# Tuning a minibinder against TIFA

The target is TRAF-interacting protein with FHA domain-containing protein A (TIFA) from birds of the Neognathae group. The site spans its acidic N-terminal segment and a neighbouring surface of strands and loops.

Target sequence: MTSFEEDETEETATCLHMTFYHPCQQDKMMFRCLNFCKREQVRADEMAKFGRDSNVCHYNLVDTRVSRIQFSLQFYRKLNSSEFCFEIKNMSKKTKLTVDQTELGYLNKVDLPWKCIICFGDYQILAEIQEGEAMDYFETHLHLAKVPILQERCLPSLQPVPEKGIFPSLSPSQGKSPIEIDENESC

The starting design is a 66-residue minibinder: GYYEIFFYNNRLYLYDDDFLYYYDDDRIFVYLPDRRGRRGRIRRLRKRPDNPRYRRILRYFLQYLQ

Folding the sequences together gives this model.
Amino acid sequence: MTSFEEDETEETATCLHMTFYHPCQQDKMMFRCLNFCKREQVRADEMAKFGRDSNVCHYNLVDTRVSRIQFSLQFYRKLNSSEFCFEIKNMSKKTKLTVDQTELGYLNKVDLPWKCIICFGDYQILAEIQEGEAMDYFETHLHLAKVPILQERCLPSLQPVPEKGIFPSLSPSQGKSPIEIDENESC
Amino acid sequence: GYYEIFFYNNRLYLYDDDFLYYYDDDRIFVYLPDRRGRRGRIRRLRKRPDNPRYRRILRYFLQYLQ
Repeated sequence: MTSFEEDETEETATCLHMTFYHPCQQDKMMFRCLNFCKREQVRADEMAKFGRDSNVCHYNLVDTRVSRIQFSLQFYRKLNSSEFCFEIKNMSKKTKLTVDQTELGYLNKVDLPWKCIICFGDYQILAEIQEGEAMDYFETHLHLAKVPILQERCLPSLQPVPEKGIFPSLSPSQGKSPIEIDENESC
Repeated sequence: GYYEIFFYNNRLYLYDDDFLYYYDDDRIFVYLPDRRGRRGRIRRLRKRPDNPRYRRILRYFLQYLQ
């Protein structure tokens, strides 16, 4: 641990960013019970549930075509690793769920890639994991997409942030090209 | 040294003095090396008004955000 890290920074939580889209979202208001304003803390031992049943689901989708519990997310630390993961499990008997190219039937499960697209019915959710250090809780941050997410599936190696250099949008007093960070090698 | 500020995926990033920062929800985050080598880990920059780095980084973000 460097002196900068130790003296000037502090621990933060893993944040699961989820950007929601549905083609009828303007007309059907299915996301009206979701909080898009701020990050929410969730205990690490809690299974986060998504579905129509507001009594059991942390994230309520107001839509009669969604199962009472559609899917769940479980945060955990991989065995013999410092890496955290989110396991998604399809809880719906009626609707298949996909994570990128992987299809999940009822009770099937998979670990989420760090950036992936979850689909069921006409729903699209872009999930992005921003790894932190805290073990006892994680955060969620929900976003609402204005346009469809799924236009091209090029996810698993898409992004080491900030390797996809975005040029400075303007006026740094002395800017260079965006930094390309190469994270395609494992140590 | 040099710095750059840019948007990527609806998040505001700043590269300054060999560190990458981003601003979200009134917090400043910084990417630090991970010995495992897959991706840098993210920590939060402490709010320290008397620290020159904190003041510089916050100033860059706030000037851009207006």

All structures and binding effects here come from computation, and none has been measured at the bench. Each trial mutates the incumbent, meaning the best design so far, and is compared with it. Target residues are labelled as such; all others belong to the binder.

## 1. Leu32, Ile42 and Leu45

Leucine 32 to tyrosine, isoleucine 42 to histidine and leucine 45 to asparagine are together predicted to impair binding severely. In the incumbent, both leucines rest against target Phe4, and Ile42 against target Gln130. The variant cannot be placed reliably, so its contacts are unknown. Disturbing the hydrophobic cover on that phenylalanine is a plausible cause.

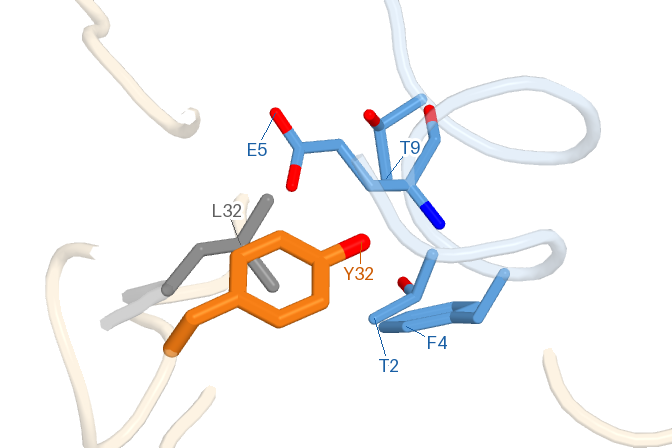
Leucine 32 to tyrosine near target Phe4 and Glu5, with the old side chain gray, the new one orange and target residues blue. These views use one predicted model apiece and draw its polar contacts as dashes; the description keeps to bonds found in a majority of the models.

## 2. Glu4 and Arg38

Glutamate 4 to aspartate with arginine 38 to lysine leaves predicted binding about the same. Both mutations preserve charge. Position 4 has no lasting contact either way, while position 38 trades a glancing touch on target Glu83 for packing against target Ser82. Neither is kept.

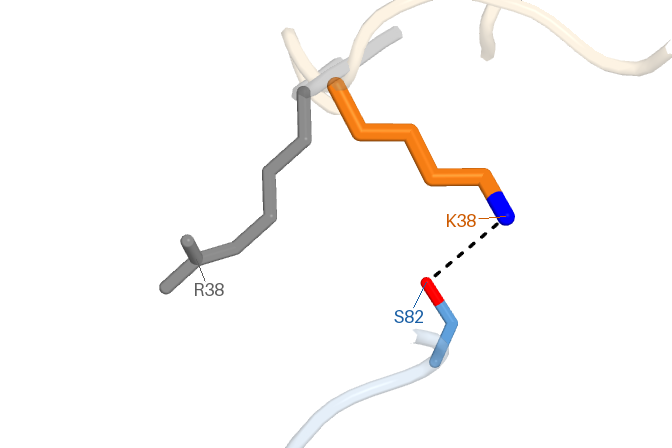
Arginine 38 to lysine beside target Ser82.

## 3. Asp34

Aspartate 34 to asparagine makes no appreciable difference to predicted binding. Neither side chain engages the target from this loop. The binder shifts and Arg38 gains a salt bridge to target Glu131, but the starting design remains the incumbent.

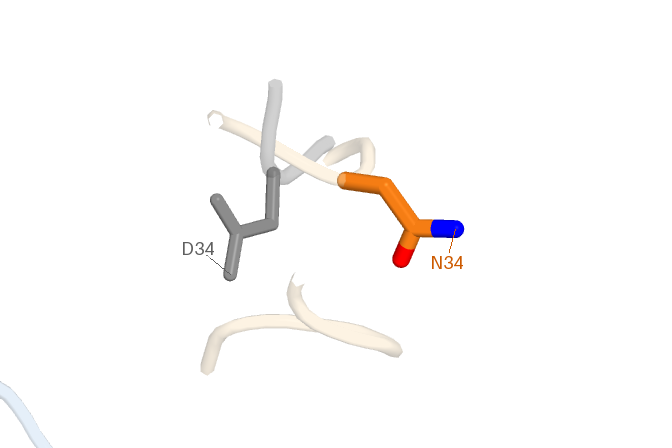
Aspartate 34 to asparagine, with no target residue near enough to draw.

## 4. Asn9, Asn10 and Asp18

With asparagine 9 to glutamate, asparagine 10 to tyrosine and aspartate 18 to glycine, the modelled interface improves. The asparagines offer almost no contact, whereas Glu9 pairs with target Lys115 and Tyr10 lies against target Thr19. Position 18 stays out of contact, and Arg11 gains a salt bridge to target Glu128. Putting an idle loop to work probably helps, though no mutation is isolated. All three carry forward.

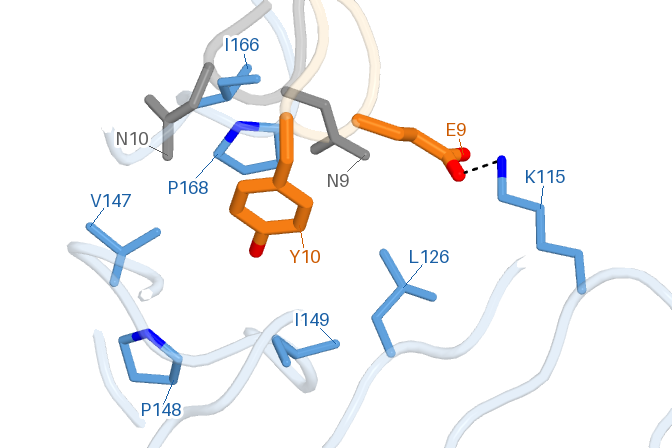
Asparagine 9 to glutamate and asparagine 10 to tyrosine, with target residues including Lys115 and Leu126.

## 5. Tyr22

Tyrosine 22 to methionine is predicted to impair binding. Tyrosine packs against target Gln130 and hydrogen-bonds to it, while methionine only grazes it. The binder also moves, losing the contacts just gained by Glu9, Tyr10 and Arg11. That wider rearrangement may matter more than the local hydrogen bond.

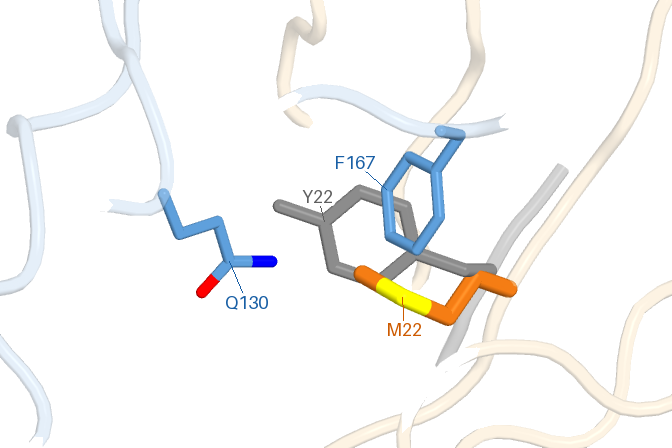
Tyrosine 22 to methionine near target Gln130 and Phe167.

## 6. Tyr10, Phe19 and Arg43

The variant carrying tyrosine 10 to asparagine, phenylalanine 19 to tyrosine and arginine 43 to tyrosine is predicted to bind more weakly. It has no trustworthy pose. In the incumbent, Tyr10 meets target Thr19, Phe19 meets target Phe4, and Arg43 sits among target Glu5, Glu10 and Glu133. Removing a positive charge from such acidic surroundings is one likely cost.

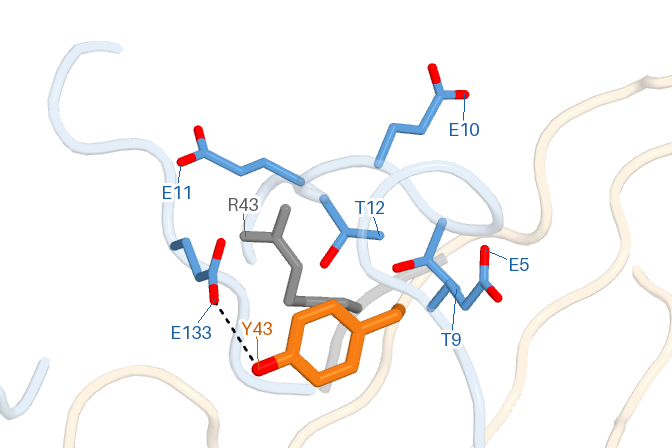
Arginine 43 to tyrosine among target Glu5, Thr9, Glu10 and Glu133.

## 7. Phe7 and Lys47

Phenylalanine 7 to glutamate with lysine 47 to proline is predicted to improve binding. Neither original residue holds a contact. After a shift in pose, Glu7 has none either and Pro47 merely brushes target Glu10, so the contacts don't explain the gain. Proline might stiffen the loop bearing Arg46 and Arg48. Both mutations join the incumbent.

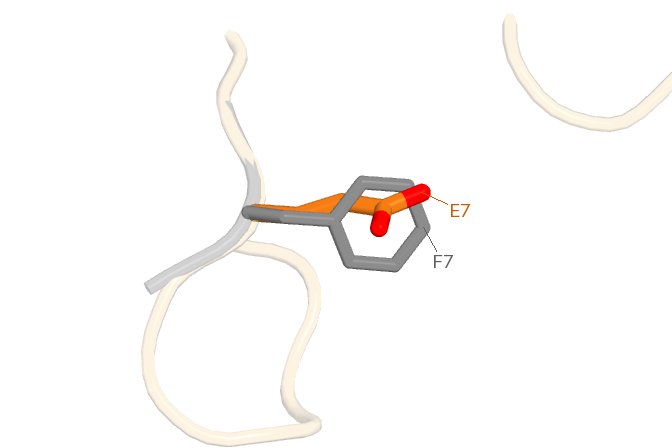
Phenylalanine 7 to glutamate, with no target residue within drawing range.

## 8. Arg39 and Arg53

After arginine 39 to methionine and arginine 53 to glutamate, the modelled interface deteriorates. The binder's Arg39 forms salt bridges with target Glu83 and Glu131, which methionine cannot replace. Arg53 leans on target Phe4 and pairs with target Glu8, while Glu53 holds neither. Val30 also loses target Phe4. A less positive binder probably suits these acidic patches less well.

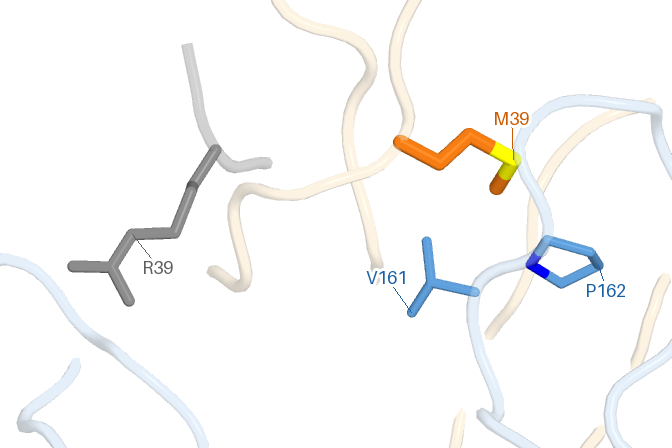
Arginine 39 to methionine near target Val161 and Pro162.

## 9. Asp24, Tyr31 and Arg46

Aspartate 24 to arginine, tyrosine 31 to methionine and arginine 46 to glutamine are predicted to impair binding greatly. No dependable pose emerges. In the incumbent, Asp24 pairs with target Arg39, so reversing its charge invites repulsion. Arg46 hydrogen-bonds along the target's N-terminal backbone and makes a salt bridge to target Glu10 that glutamine cannot form. Tyr31 has little contact to lose, but the effects cannot be separated.

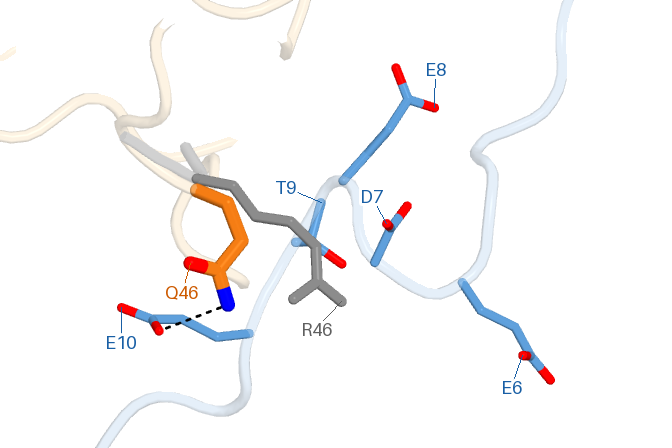
Arginine 46 to glutamine alongside target Glu6 through Glu10.

## 10. Tyr22

With tyrosine 22 to isoleucine, the binder is predicted to bind far more tightly. Tyrosine's hydrogen bonds to target Arg39 and Gln130 disappear, and isoleucine hardly reaches the latter. However, the binder resettles: Tyr8 hydrogen-bonds to target Lys115, Tyr13 to target Gln130, and Ile42 packs against target Thr12. Glu9 also escapes the like charge of target Glu128, although the binder's Arg39 loses its bridge to target Glu131.

Methionine makes equally little contact here with the opposite result, so the benefit seems indirect. A compact, beta-branched residue may suit this strand and let its neighbours seat better. This becomes the incumbent.

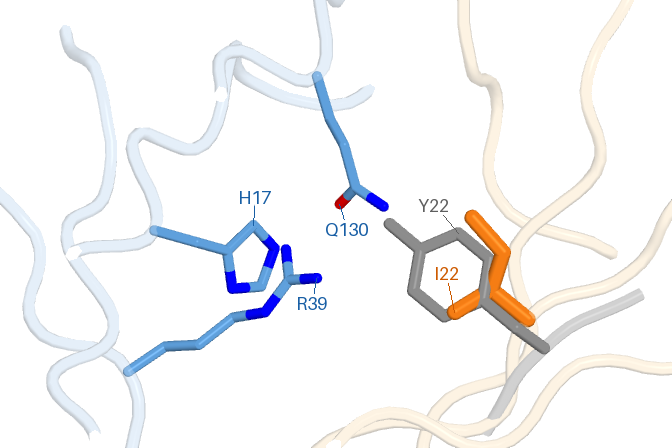
Tyrosine 22 to isoleucine near target His17, Arg39 and Gln130.

## 11. Leu32 and Arg36

Leucine 32 to lysine with arginine 36 to asparagine makes the modelled interface deteriorate sharply. Leucine's packing against target Phe4 and Glu5 is lost, as is arginine's hydrogen bond to target Ser82. Neither replacement finds a partner. Despite the nearby acids, position 32 appears to need hydrophobic packing more than charge.

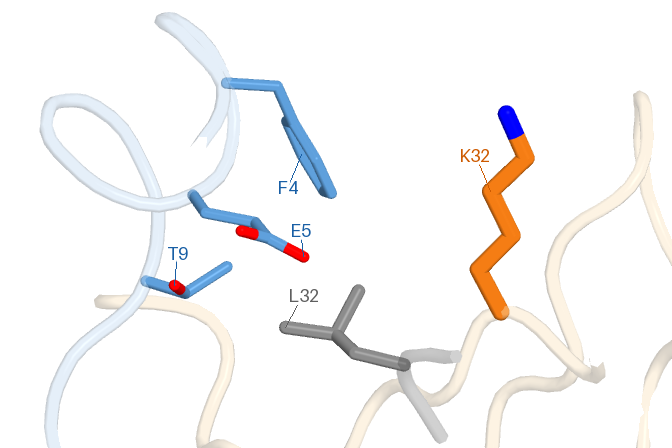
Leucine 32 to lysine near target Phe4, Glu5 and Thr9.

## 12. Tyr2, Asp24 and Phe29

Combining tyrosine 2 to lysine, aspartate 24 to asparagine and phenylalanine 29 to glutamate gives a design predicted to bind much more weakly. Position 2 is marginal already. Asn24 gives up the salt bridge to target Arg39 and the hydrogen bond to target His141. Glu29 takes over that bridge and bonds to target Gln130, but loses the ring's packing against target Thr12 and Arg39. Relocating the charge apparently does not compensate.

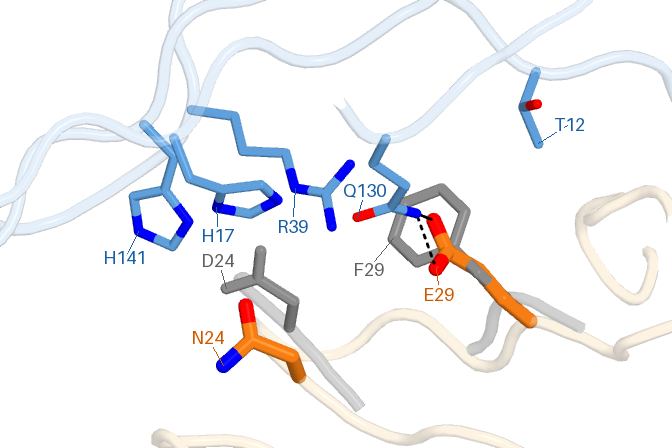
Aspartate 24 to asparagine and phenylalanine 29 to glutamate around target Thr12, Arg39, Gln130 and His141.

## 13. Glu9 and Arg43

Glutamate 9 to asparagine plus arginine 43 to tyrosine is predicted to impair binding heavily. Asn9 replaces faint contacts with hydrogen bonds to target Thr19 and Glu128. Tyr43 still touches target Thr9 and Glu133, but lacks arginine's salt bridge and its packing against target Glu5 and Glu10. Both trials containing Tyr43 fare worse, which implicates it without isolating it.

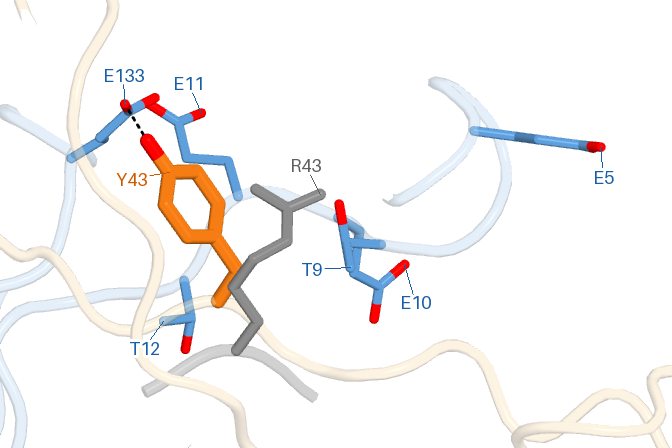
Arginine 43 to tyrosine beside target Thr9, Glu10 and Glu133.

## 14. Phe6, Tyr8 and Tyr31

With phenylalanine 6 to isoleucine, tyrosine 8 to phenylalanine and tyrosine 31 to phenylalanine, the modelled interface deteriorates badly. Ile6 gains packing against target Ile166, but Phe8 cannot hydrogen-bond to target Lys115, and position 31 loses its light touch on target Gln130. The recent Tyr13 bond and Ile42 packing also go. The missing hydroxyls may help hold the pose.

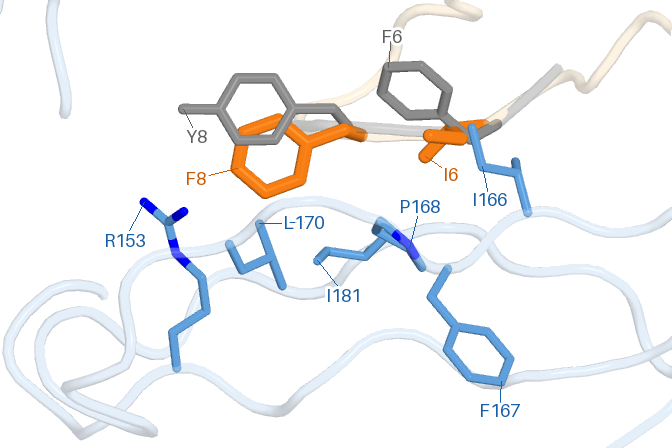
Tyrosine 8 to phenylalanine and phenylalanine 6 to isoleucine, with target residues including Ile166 and Phe167.

## 15. Glu9 and Tyr15

Glutamate 9 to leucine and tyrosine 15 to phenylalanine yield a variant predicted to bind far more weakly. Leu9 packs against target His17 and Glu128, more contact than glutamate makes, but position 15 lets go of target Phe167. Tyr10 leaves target Thr19 and His143 for other partners, and Tyr8 loses its hydrogen bond. The new contacts seem to displace a better arrangement.

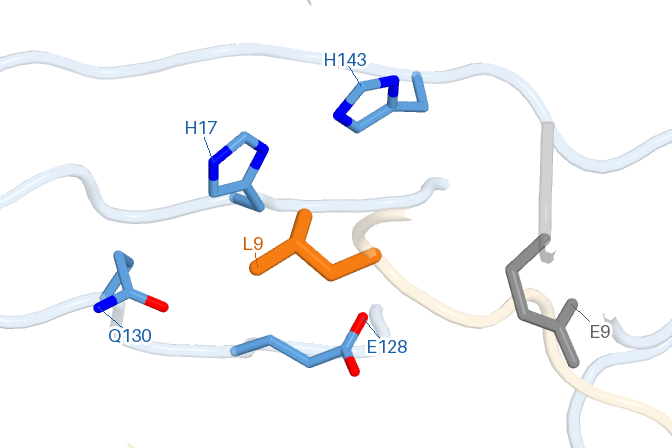
Glutamate 9 to leucine near target His17, Glu128, Gln130 and His143.

## 16. Leu45

Leucine 45 to tyrosine alone is predicted to impair binding severely. Both side chains lie against target Phe4 and Glu8, but the binder shifts. Phe19 and Tyr21 gain contacts, while Tyr13, Asp24 and Leu32 lose some. The larger ring probably fits only by pushing the binder out of position.

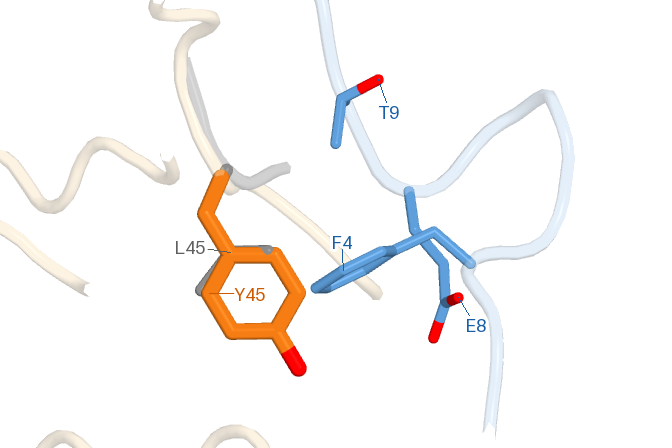
Leucine 45 to tyrosine beside target Phe4, Glu8 and Thr9.

## 17. Leu20 and Val30

Following leucine 20 to phenylalanine and valine 30 to isoleucine, the modelled interface deteriorates. Position 20 newly reaches target Ile166 and Phe167, and position 30 keeps target Phe4 while adding target Thr9. Leu45, however, loses target Phe4, which suggests crowding around that ring.

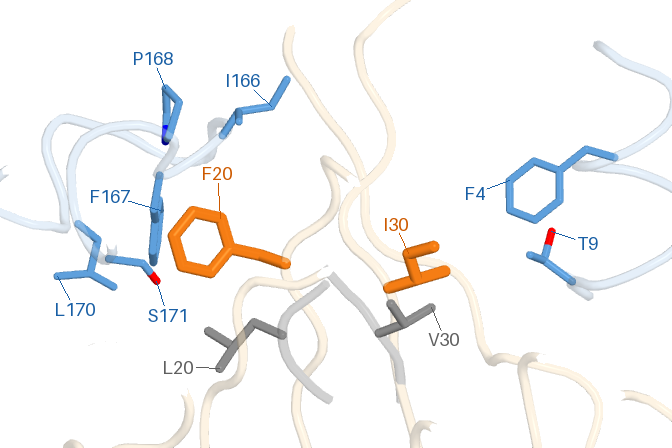
Leucine 20 to phenylalanine and valine 30 to isoleucine, with target Phe4, Thr9, Ile166 and Phe167.

## What this target wants

The best design comes from trial 10 and is predicted to bind far more tightly than the start. It carries Glu7, Glu9, Tyr10, Gly18, Ile22 and Pro47.

Final sequence: GYYEIFEYEYRLYLYDDGFLYIYDDDRIFVYLPDRRGRRGRIRRLRPRPDNPRYRRILRYFLQYLQ

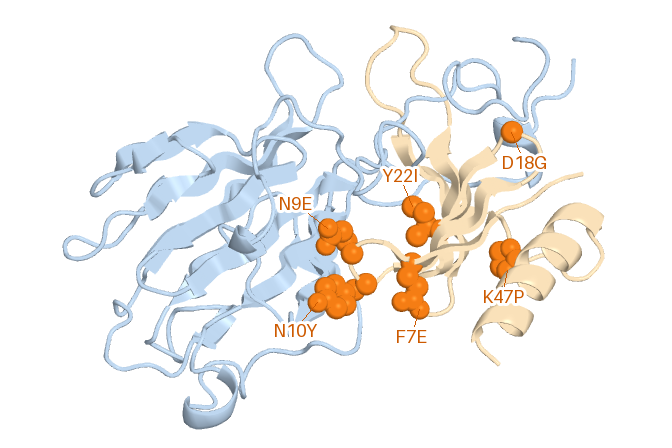
The final complex, with the target pale blue, the binder pale orange and side chains that differ from the start as orange spheres.

The predictions favor a snug hydrophobic cluster around target Phe4, built from Phe19, Val30, Leu32 and Leu45. Next to it, they favor arginines at 41, 43, 44, 46 and 53 facing the target's glutamates, with backbone hydrogen bonds from Ile42, Arg44 and Arg46. Target Arg39 calls for the opposite charge at Asp24, with aromatic packing from Phe29.

On the target's strands, the preferred pose uses Tyr8, Tyr10, Arg11 and Tyr13 for hydrogen bonds and packing, with isoleucine at 22 rather than tyrosine or methionine. Positions 22 and 45 have the cleanest evidence; the other preferences rest on combined mutations or contacts alone.

The models argue against adding bulk or polarity around target Phe4, neutralizing or reversing paired charges, and removing hydroxyls that make hydrogen bonds. They also warn against a new local contact that costs established ones elsewhere.